Scientist: Which surface of the target does this binder cover?

Colleague: A patch of helices and neighbouring loops on uroporphyrinogen-III synthase from Pseudomonadota, with a mix of charged, polar and nonpolar residues. All the structures and binding effects here are computed, not measured.

Scientist: The target sequence is: MTDTKNEGWYVISLRASGDHQALRRAAARRGARLLALSPWRIQARADEATRTALTSALQAERVLFTSPAAVDAAAGLETLTARRGQQWLAVGSGTAQALHRRGITDVVHPSRMDSEGLLAMPELQHLEGSQLGFVSAPDGRNLLAPSLVARGAHVLRADVYARHDIPLLSTALNKLQNLAAPACVLISSSGALDRVLQQLPAPARAALLARPAVVASERLAEHARVSGFREVLTAAGPRPVQLLDAAATRTRAAIR

The starting design, a 63-residue minibinder, is: SGAVDELNRARVRRFFAELLAVFRARERRALARGVSEERIQRQFDLFLRAFGEYAANDEDDDF

Predicted structure:
């Protein structure tokens, strides 16, 4: 057992390059360090077709943003301004907060941070013949768009950023393989997990899979178990505080 | 892995069946109200395209 002066424990974050900051802050508040595994980067799209698609999507009666990255990319193309009578929607509180930072104050988002929670919202129940702006990415596996179309919405899609696969940093792989401190793996994307596992050499893969996984949803829990994690814990939801609460609770139990 | 690929395919099949049922129910109501078959066909084509884009992607989008 390592000395208690080892200064805490780790969370292993599987996210885009540059997208670990919220988890890092939440981890620090609980005495944890963060090991970042970044299998892709986010690249905002700025071509004329993207600008035209965004302008069209922002004219809709309802505009839905599917991620903080979508908000940031859209804001880089034009000033985001809510028009009178327009409804602005976000898939979750993180995306809503990104809109709030850009001056969009009246943003609706579900309390459940998943597709089921969003689709249960009163604002999305009666969509027959309506236009809905959908600001997202081209390679997202988003259940929302086909669900909204099945409800009769005319979806005006603007794919404002893309994901580009990148190699994991060799220093991160070495740290993962040699990490002795207690650690939990935080999983909020099955795509990120799959890409990380595909890149990991056998010793590093074994080191990752030996750690408890804290997942954002039961769907991700099933995915993590099939991927080879032997211990999987489902957090209350996908927010950094929710993931860290579950991870901290599990880590405190193991130390006792 | 092959187990993860099979899980994803099963999820896609289940989701398609669920959404198709939603669309079919709406279609029946629209036909009863006299909405043209042409308009219904355009909506079905949009649904199939949106679902195809979902099924082709490799990122988990539970958020």
């Amino acid at each position: 057992m390592t000395d208690t002066k080892n200064e805490g424990w780790y969370v292993i974050s599987l996210r885009a390059s540059g997208d670990h900051q919220a988890l890092r802050r939440a981890a620090a508040r609980r005495g944890a360090r963060l090991l970042a595994l970044s299998p892709w980067r986010i690249q905002a799209r700025a071509d004329e077709a993207t600008r035209t698609a965004l302008t069209s999507a922002l004219q809709a009666e309802r505009v839905l943003f599917t991620s903080p990255a979508a908000v940031d990319a859209a804001a880089g193309l034009e000033t985001l301004t809510a028009r009178r009578g327009q409804q602005w929607l976000a898939v979750g509180s993180g995306t809503a907060q990104a809109l709030h930072r850009r001056g969009i104050t009246d943003v609706v988002h579900p309390s459940r941070m998943d597709s089921e929670g969003l689709l249960a919202m009163p604002e999305l129940q009666h969509l027959e013949g309506s236009q809905l702006g959908f600001v997202s990415a081209p390679d997202g596996r988003n259940l929302l768009a086909p669900s909204l179309v099945a409800r009769g919405a005319h979806v005006l899609r603007a794919d404002v950023y893309a994901r580009h696969d990148i190699p994991l940093l060799s220093t991160a792989l070495n740290k993962l393989q040699n990490l002795a401190a207690p650690a939990c793996v935080l999983i909020s994307s099955s795509g990120a997990l799959d890409r990380v596992l595909q890149q990991l050499p056998a010793p590093a893969r074994a080191a990752l899979l030996a750690r408890p996984a804290v997942v954002a949803s039961e769907r991700l829990a099933e995915h993590a178990r099939v991927s080879g994690f032997r211990e999987v814990l489902t957090a209350a939801g996908p927010r950094p505080v929710q993931l860290l609460d579950a991870a901290a609770t599990r880590t405190r139990a193991a130390i006792r | 892995s092959g187990a993860v690929d099979e899980l994803n395919r099963a999820r896609v099949r289940r989701f398609f069946a669920e959404l198709l049922a939603v669309f079919r129910a709406r279609e029946r109501r629209a036909l009863a109200r006299g909405v043209s078959e042409e308009r219904i066909q355009r909506q079905f084509d949009l649904f199939l395209r949106a679902f195809g884009e979902y099924a082709a992607n490799d990122e988990d989008d539970d958020f």

Does R11W leave its affinity intact?

Colleague: No, predicted affinity drops. A bulky aromatic ring replaces a positive charge in the binder's first helix. Neither version has a reliable placement on the target, so contacts can't explain the drop. The starting design remains our baseline, the best design so far.

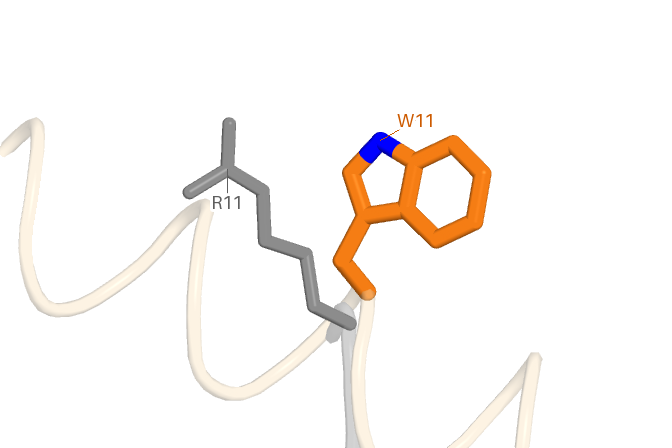
R11W, with the old side chain gray and the new one orange; target residues, otherwise blue, are too distant to be drawn. These views use one predicted model apiece and draw its polar contacts as dashes; the text goes by what most predictions agree on, which may be fewer bonds.

Scientist: What does F47S do to affinity?

Colleague: It reduces predicted affinity. The second helix trades a large hydrophobic side chain for a small polar one, but the binding position is still too uncertain to say why that matters.

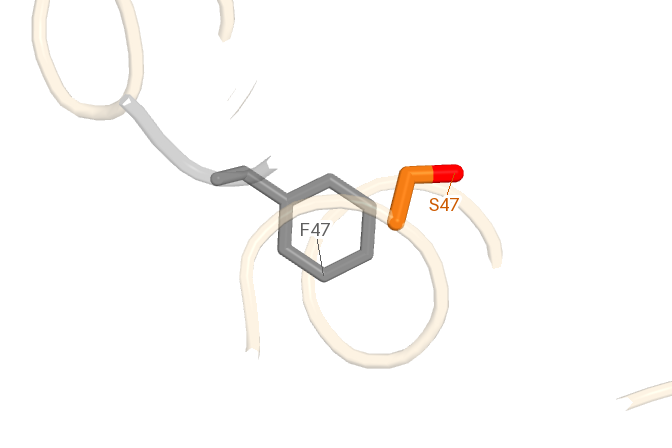
F47S, with no target residue near enough to show.

Scientist: Would an E53Y variant bind better or worse than the baseline?

Colleague: Worse, as modelled. Tyrosine removes a negative charge from the second helix, and again there is no dependable interface to interpret.

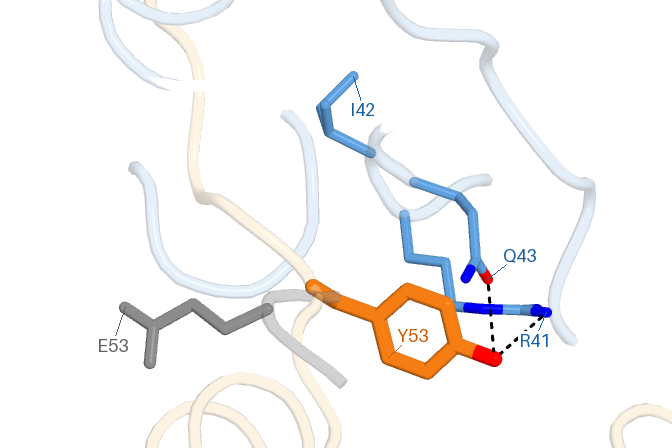
E53Y with target residues Arg41, Ile42 and Gln43.

Scientist: Is R33P likely to hurt the interaction?

Colleague: Yes, it is predicted to. Proline lacks the backbone hydrogen that helps hold a helix together, so it may disturb the first helix, though that is an inference from chemistry alone.

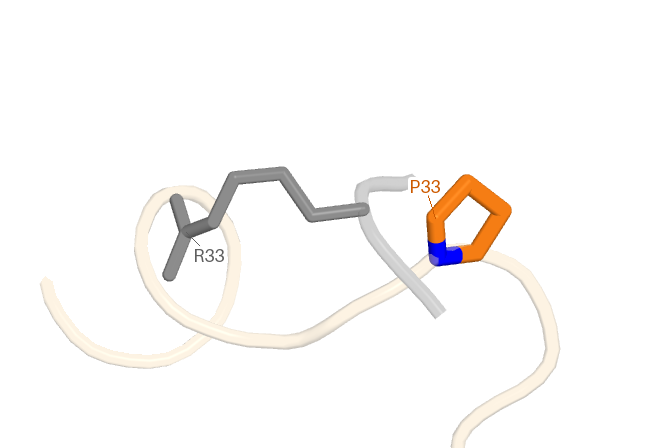
R33P, with no target residue within drawing range.

Scientist: Does affinity stay the same with F15D?

Colleague: No, predicted affinity increases. The binder now takes a definite position, with Asp15 of its first helix against target Leu143. That contact hardly explains a preference for aspartate, although the target's positive Arg219 nearby may suit an acid. F15D enters the baseline.

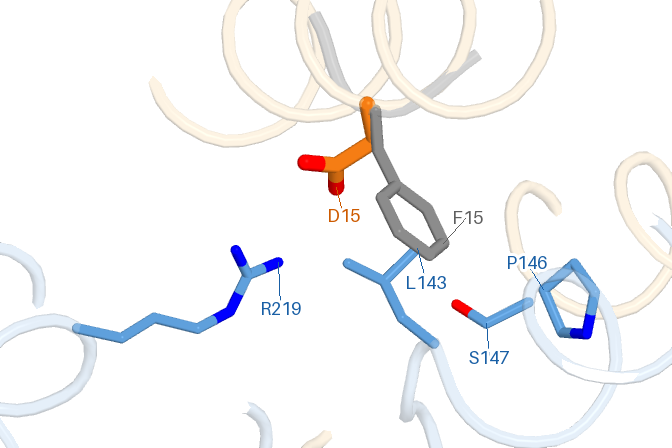
F15D with target residues Leu143, Pro146, Ser147 and Arg219.

Scientist: What is the effect of R26H?

Colleague: It lowers predicted affinity. Binder Arg26, further along the first helix, forms a salt bridge with target Glu128, lies against Arg151 and Gly152, and hydrogen-bonds to the Ala150 backbone. Histidine is shorter and mostly neutral, so it probably can't maintain those links, and the binder's placement becomes uncertain again.

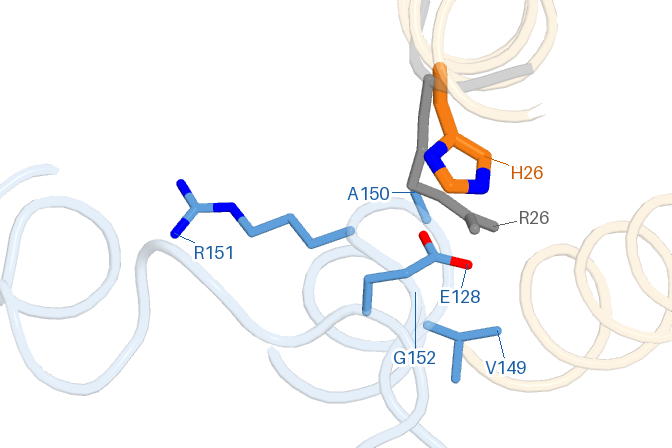
R26H with target residues Glu128, Ala150, Arg151 and Gly152.

Scientist: If I order R11D, should I expect better or worse binding?

Colleague: Expect worse. Binder Arg11 lies against target Arg219 despite their like charges, hydrogen-bonds to its backbone and forms a salt bridge with target Glu222. Aspartate pairs with the Arg219 side chain but gives up both of those bonds, and binder Leu7 loses contact with target Val226. The new charge pair apparently doesn't cover the losses.

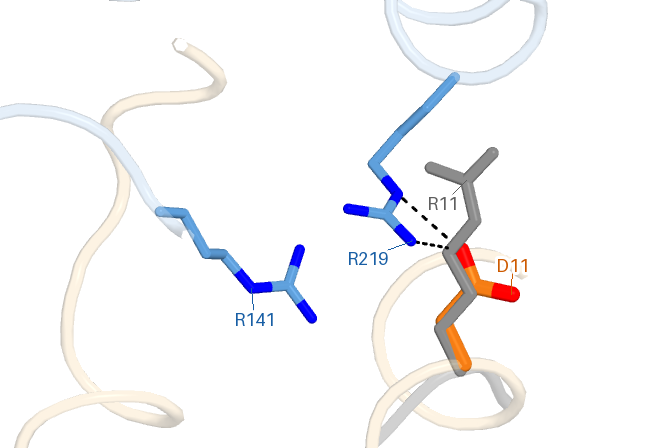
R11D with target residues Arg141 and Arg219.

Scientist: Would E59N harm the interaction?

Colleague: No, it is predicted to help greatly. In the binder's tail, Glu59 forms a salt bridge with target Arg163. Asn59 instead hydrogen-bonds to target Arg195 and the Asp139 backbone, while its own backbone bonds to that of target Arg141. Binder Gln43 also gains contacts with target Val149 and Gly152. An amide both donates and accepts hydrogen bonds, which may suit this target loop better than an acid does. The edit is kept.

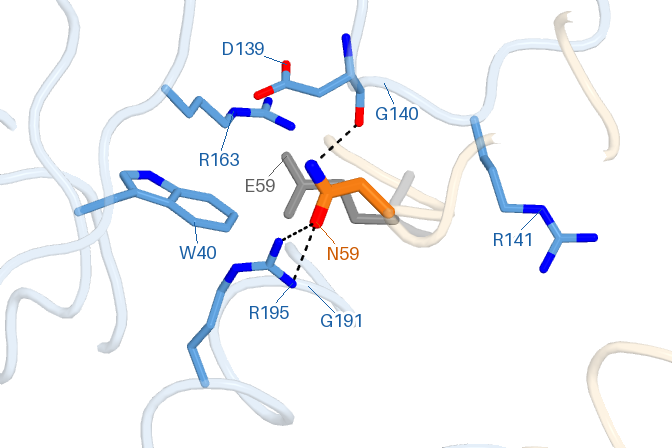
E59N with target residues Asp139, Gly140, Arg141, Arg163 and Arg195.

Scientist: Does E53D+D58P leave affinity unchanged?

Colleague: No, computed affinity rises. Binder residue 53 has no consistent target contact before or after, and Pro58 in the tail gives up aspartate's salt bridge with target Arg195. Among other shifts, binder Phe47 replaces Tyr54 against target Pro146, and binder Asn59 gains a hydrogen bond to target Ser190. Proline may stiffen the tail usefully, but neither edit can be credited alone. Both carry forward.

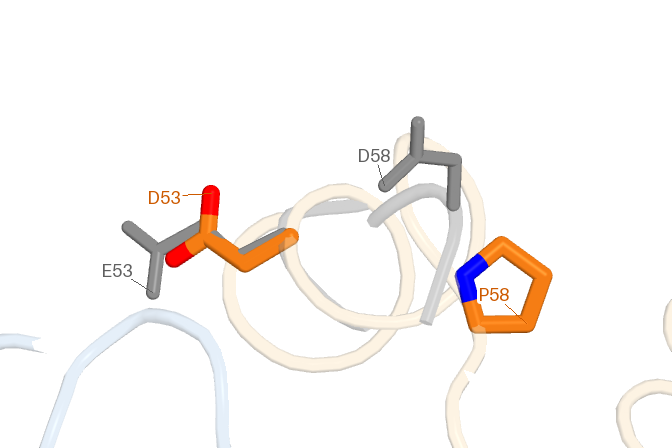
E53D+D58P, with no target residue close enough to appear.

Scientist: What does V4E+D60L do to binding?

Colleague: It weakens predicted binding. In the tail, Asp60 forms a salt bridge with target Arg219 and hydrogen-bonds through its backbone to target Ser190, whereas leucine only grazes them. In the first helix, Glu4 gains a hydrogen bond to target Ser227, which valine merely brushes, but sits near the negative target Asp194. Either edit could be responsible.

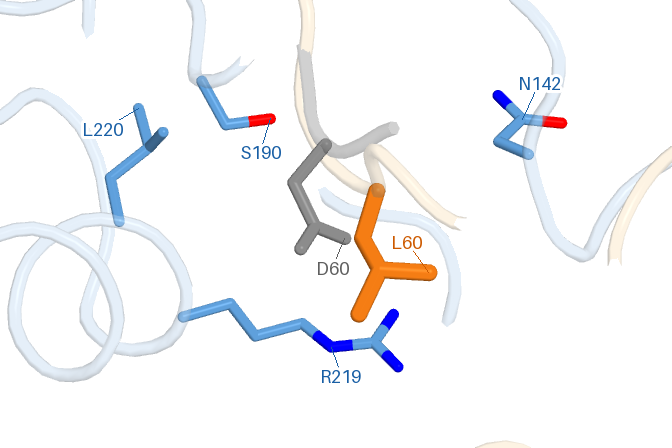
D60L with target residues Asn142, Ser190, Arg219 and Leu220.

Scientist: Does L19F bind better or worse than the baseline?

Colleague: Worse, by prediction. Leu19 in the binder's first helix rests on target Pro146 and Ser147. Phenylalanine keeps both and adds target Leu143, so the contacts don't explain the drop. Touching more of the target needn't mean fitting it better.

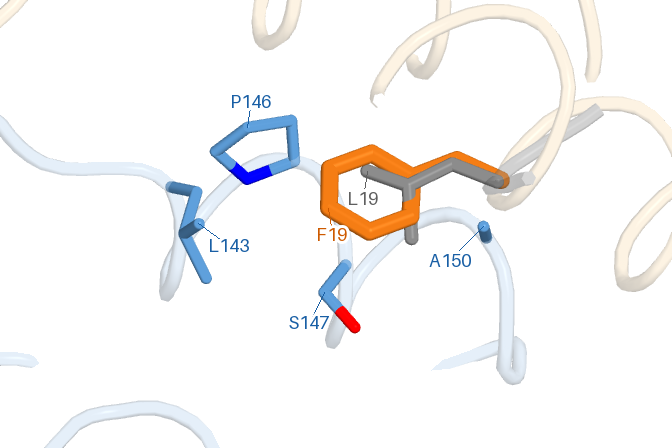
L19F with target residues Leu143, Pro146, Ser147 and Ala150.

Scientist: Is R26Y likely to weaken the interaction?

Colleague: No, it is expected to strengthen it. In this baseline, binder Arg26 lies only against target Arg151, while tyrosine spans Glu128, Arg151 and Gly152. Binder Arg29 also picks up a salt bridge with target Glu128. Since histidine fares worse in its earlier trial, tyrosine's reach may matter more than simply having a ring. R26Y joins the baseline.

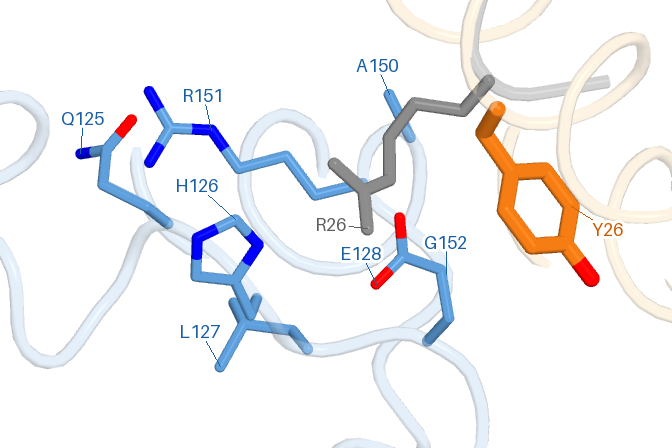
R26Y with target residues Glu128, Ala150, Arg151 and Gly152.

Scientist: Does affinity hold up with R11Q?

Colleague: No, predicted affinity falls sharply. Glutamine still touches target Arg219 but loses the bond to its backbone and the salt bridge with target Glu222. The binder's tail loses hydrogen bonds too, although binder Asp15 gains a salt bridge with Arg219. Together with R11D, this suggests that arginine's bonds are worth the nearby like charge.

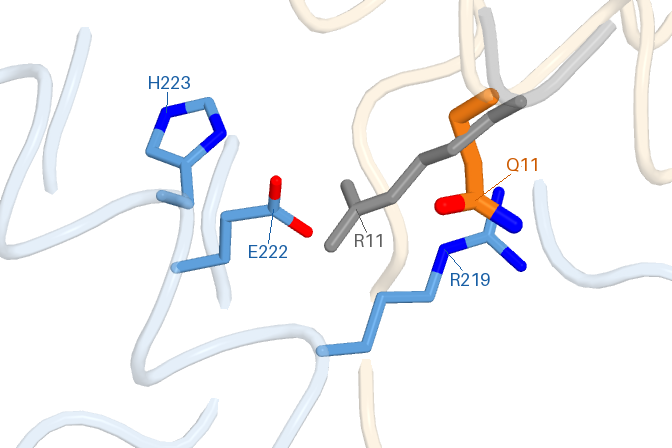
R11Q with target residues Arg219, Glu222 and His223.

Scientist: How does A3D+L7D affect affinity?

Colleague: It reduces modelled affinity. Both edits are in the first helix, where residue 3 only skims target Val226 either way. Binder Leu7 nestles against target Glu222, His223 and Val226, while aspartate keeps Val226 but puts a negative charge beside Glu222. Binder Arg11 also loses its salt bridge and backbone bond. That points toward L7D, though the trial doesn't separate the two.

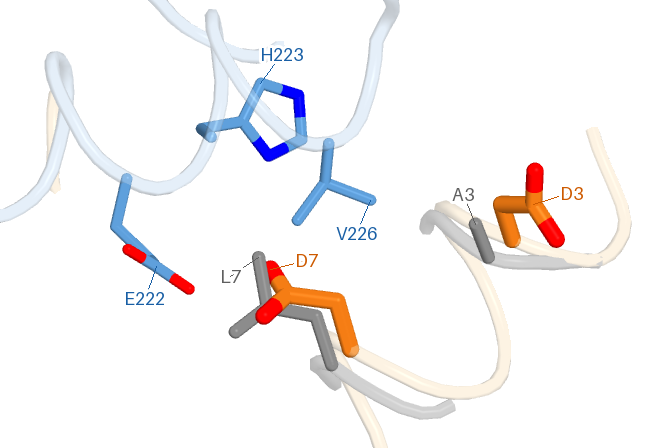
A3D+L7D with target residues Glu222, His223 and Val226.

Scientist: Would R29W+N57R bind better or worse?

Colleague: Far worse, as predicted. Trp29 in the first helix touches target Glu128 but can't reproduce arginine's salt bridge. In the tail, Arg57 trades asparagine's hydrogen bonds with target Asp139 and Asn142 for bonds to the Ala137 and Pro138 backbones and a salt bridge with Asp159, close to the positive Arg157. Binder Tyr54 and Pro58 both lose hydrogen bonds to target Arg219. The tail may be pulled out of position, but the two edits' effects can't be told apart.

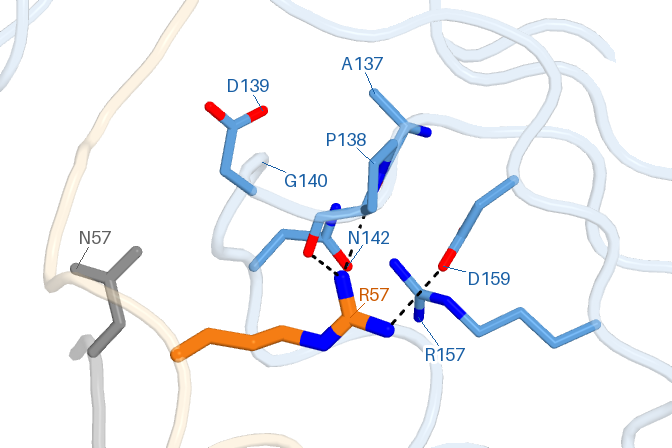
N57R with target residues Ala137, Pro138, Asp139, Asn142, Arg157 and Asp159.

Scientist: Which design ranks best overall?

Colleague: The one carrying F15D+R26Y+E53D+D58P+E59N, which has a confidently modelled interface and is predicted to bind far better than the start. Its sequence is: SGAVDELNRARVRRDFAELLAVFRAYERRALARGVSEERIQRQFDLFLRAFGDYAANPNDDDF

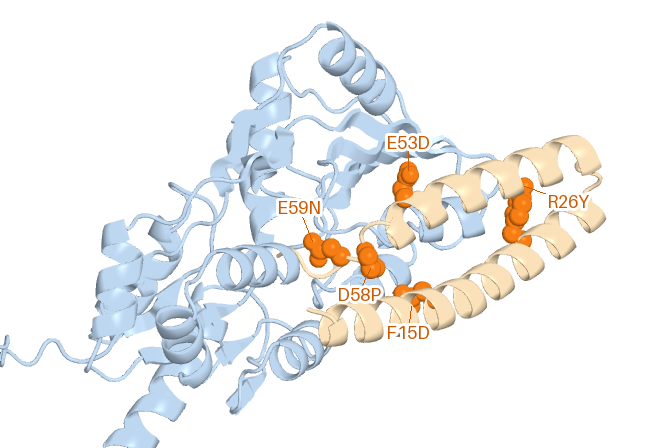
The final complex, with the target pale blue, the binder pale orange and the side chains that differ from the start as orange spheres.

Scientist: So what does this target want from a binder?

Colleague: The predictions favor contact in three areas. Against the target helix bearing Arg219, Glu222 and Val226, they favor a hydrophobic side chain like the binder's Leu7 and the long, positive Arg11.

Across target Leu143 to Gly152, the binder's Leu19, Val22, Phe23, Phe47, Phe51 and Tyr54 supply a largely nonpolar face, though most are not varied in these trials. At its edges, the predictions favor binder Asp15 over phenylalanine and the broad ring of Tyr26, with Arg29 positioned to pair with target Glu128.

Between the target loops around Gly140 and Ser190, they favor a binder tail rich in hydrogen bonds. It has neutral amides at Asn57 and Asn59, then acids from Asp60 to Asp62, with Asp61 and Asp62 pairing with target Arg219 and Arg163. The closing Phe63 tucks against target Met113, Leu220 and Pro238.

They disfavor replacing binder Arg11, enlarging Leu19 to phenylalanine and putting histidine at position 26. Less certainly, since these edits come in pairs, they disfavor added acids near the binder's N-terminus, removing the charge at 29 or 60, and arginine at 57.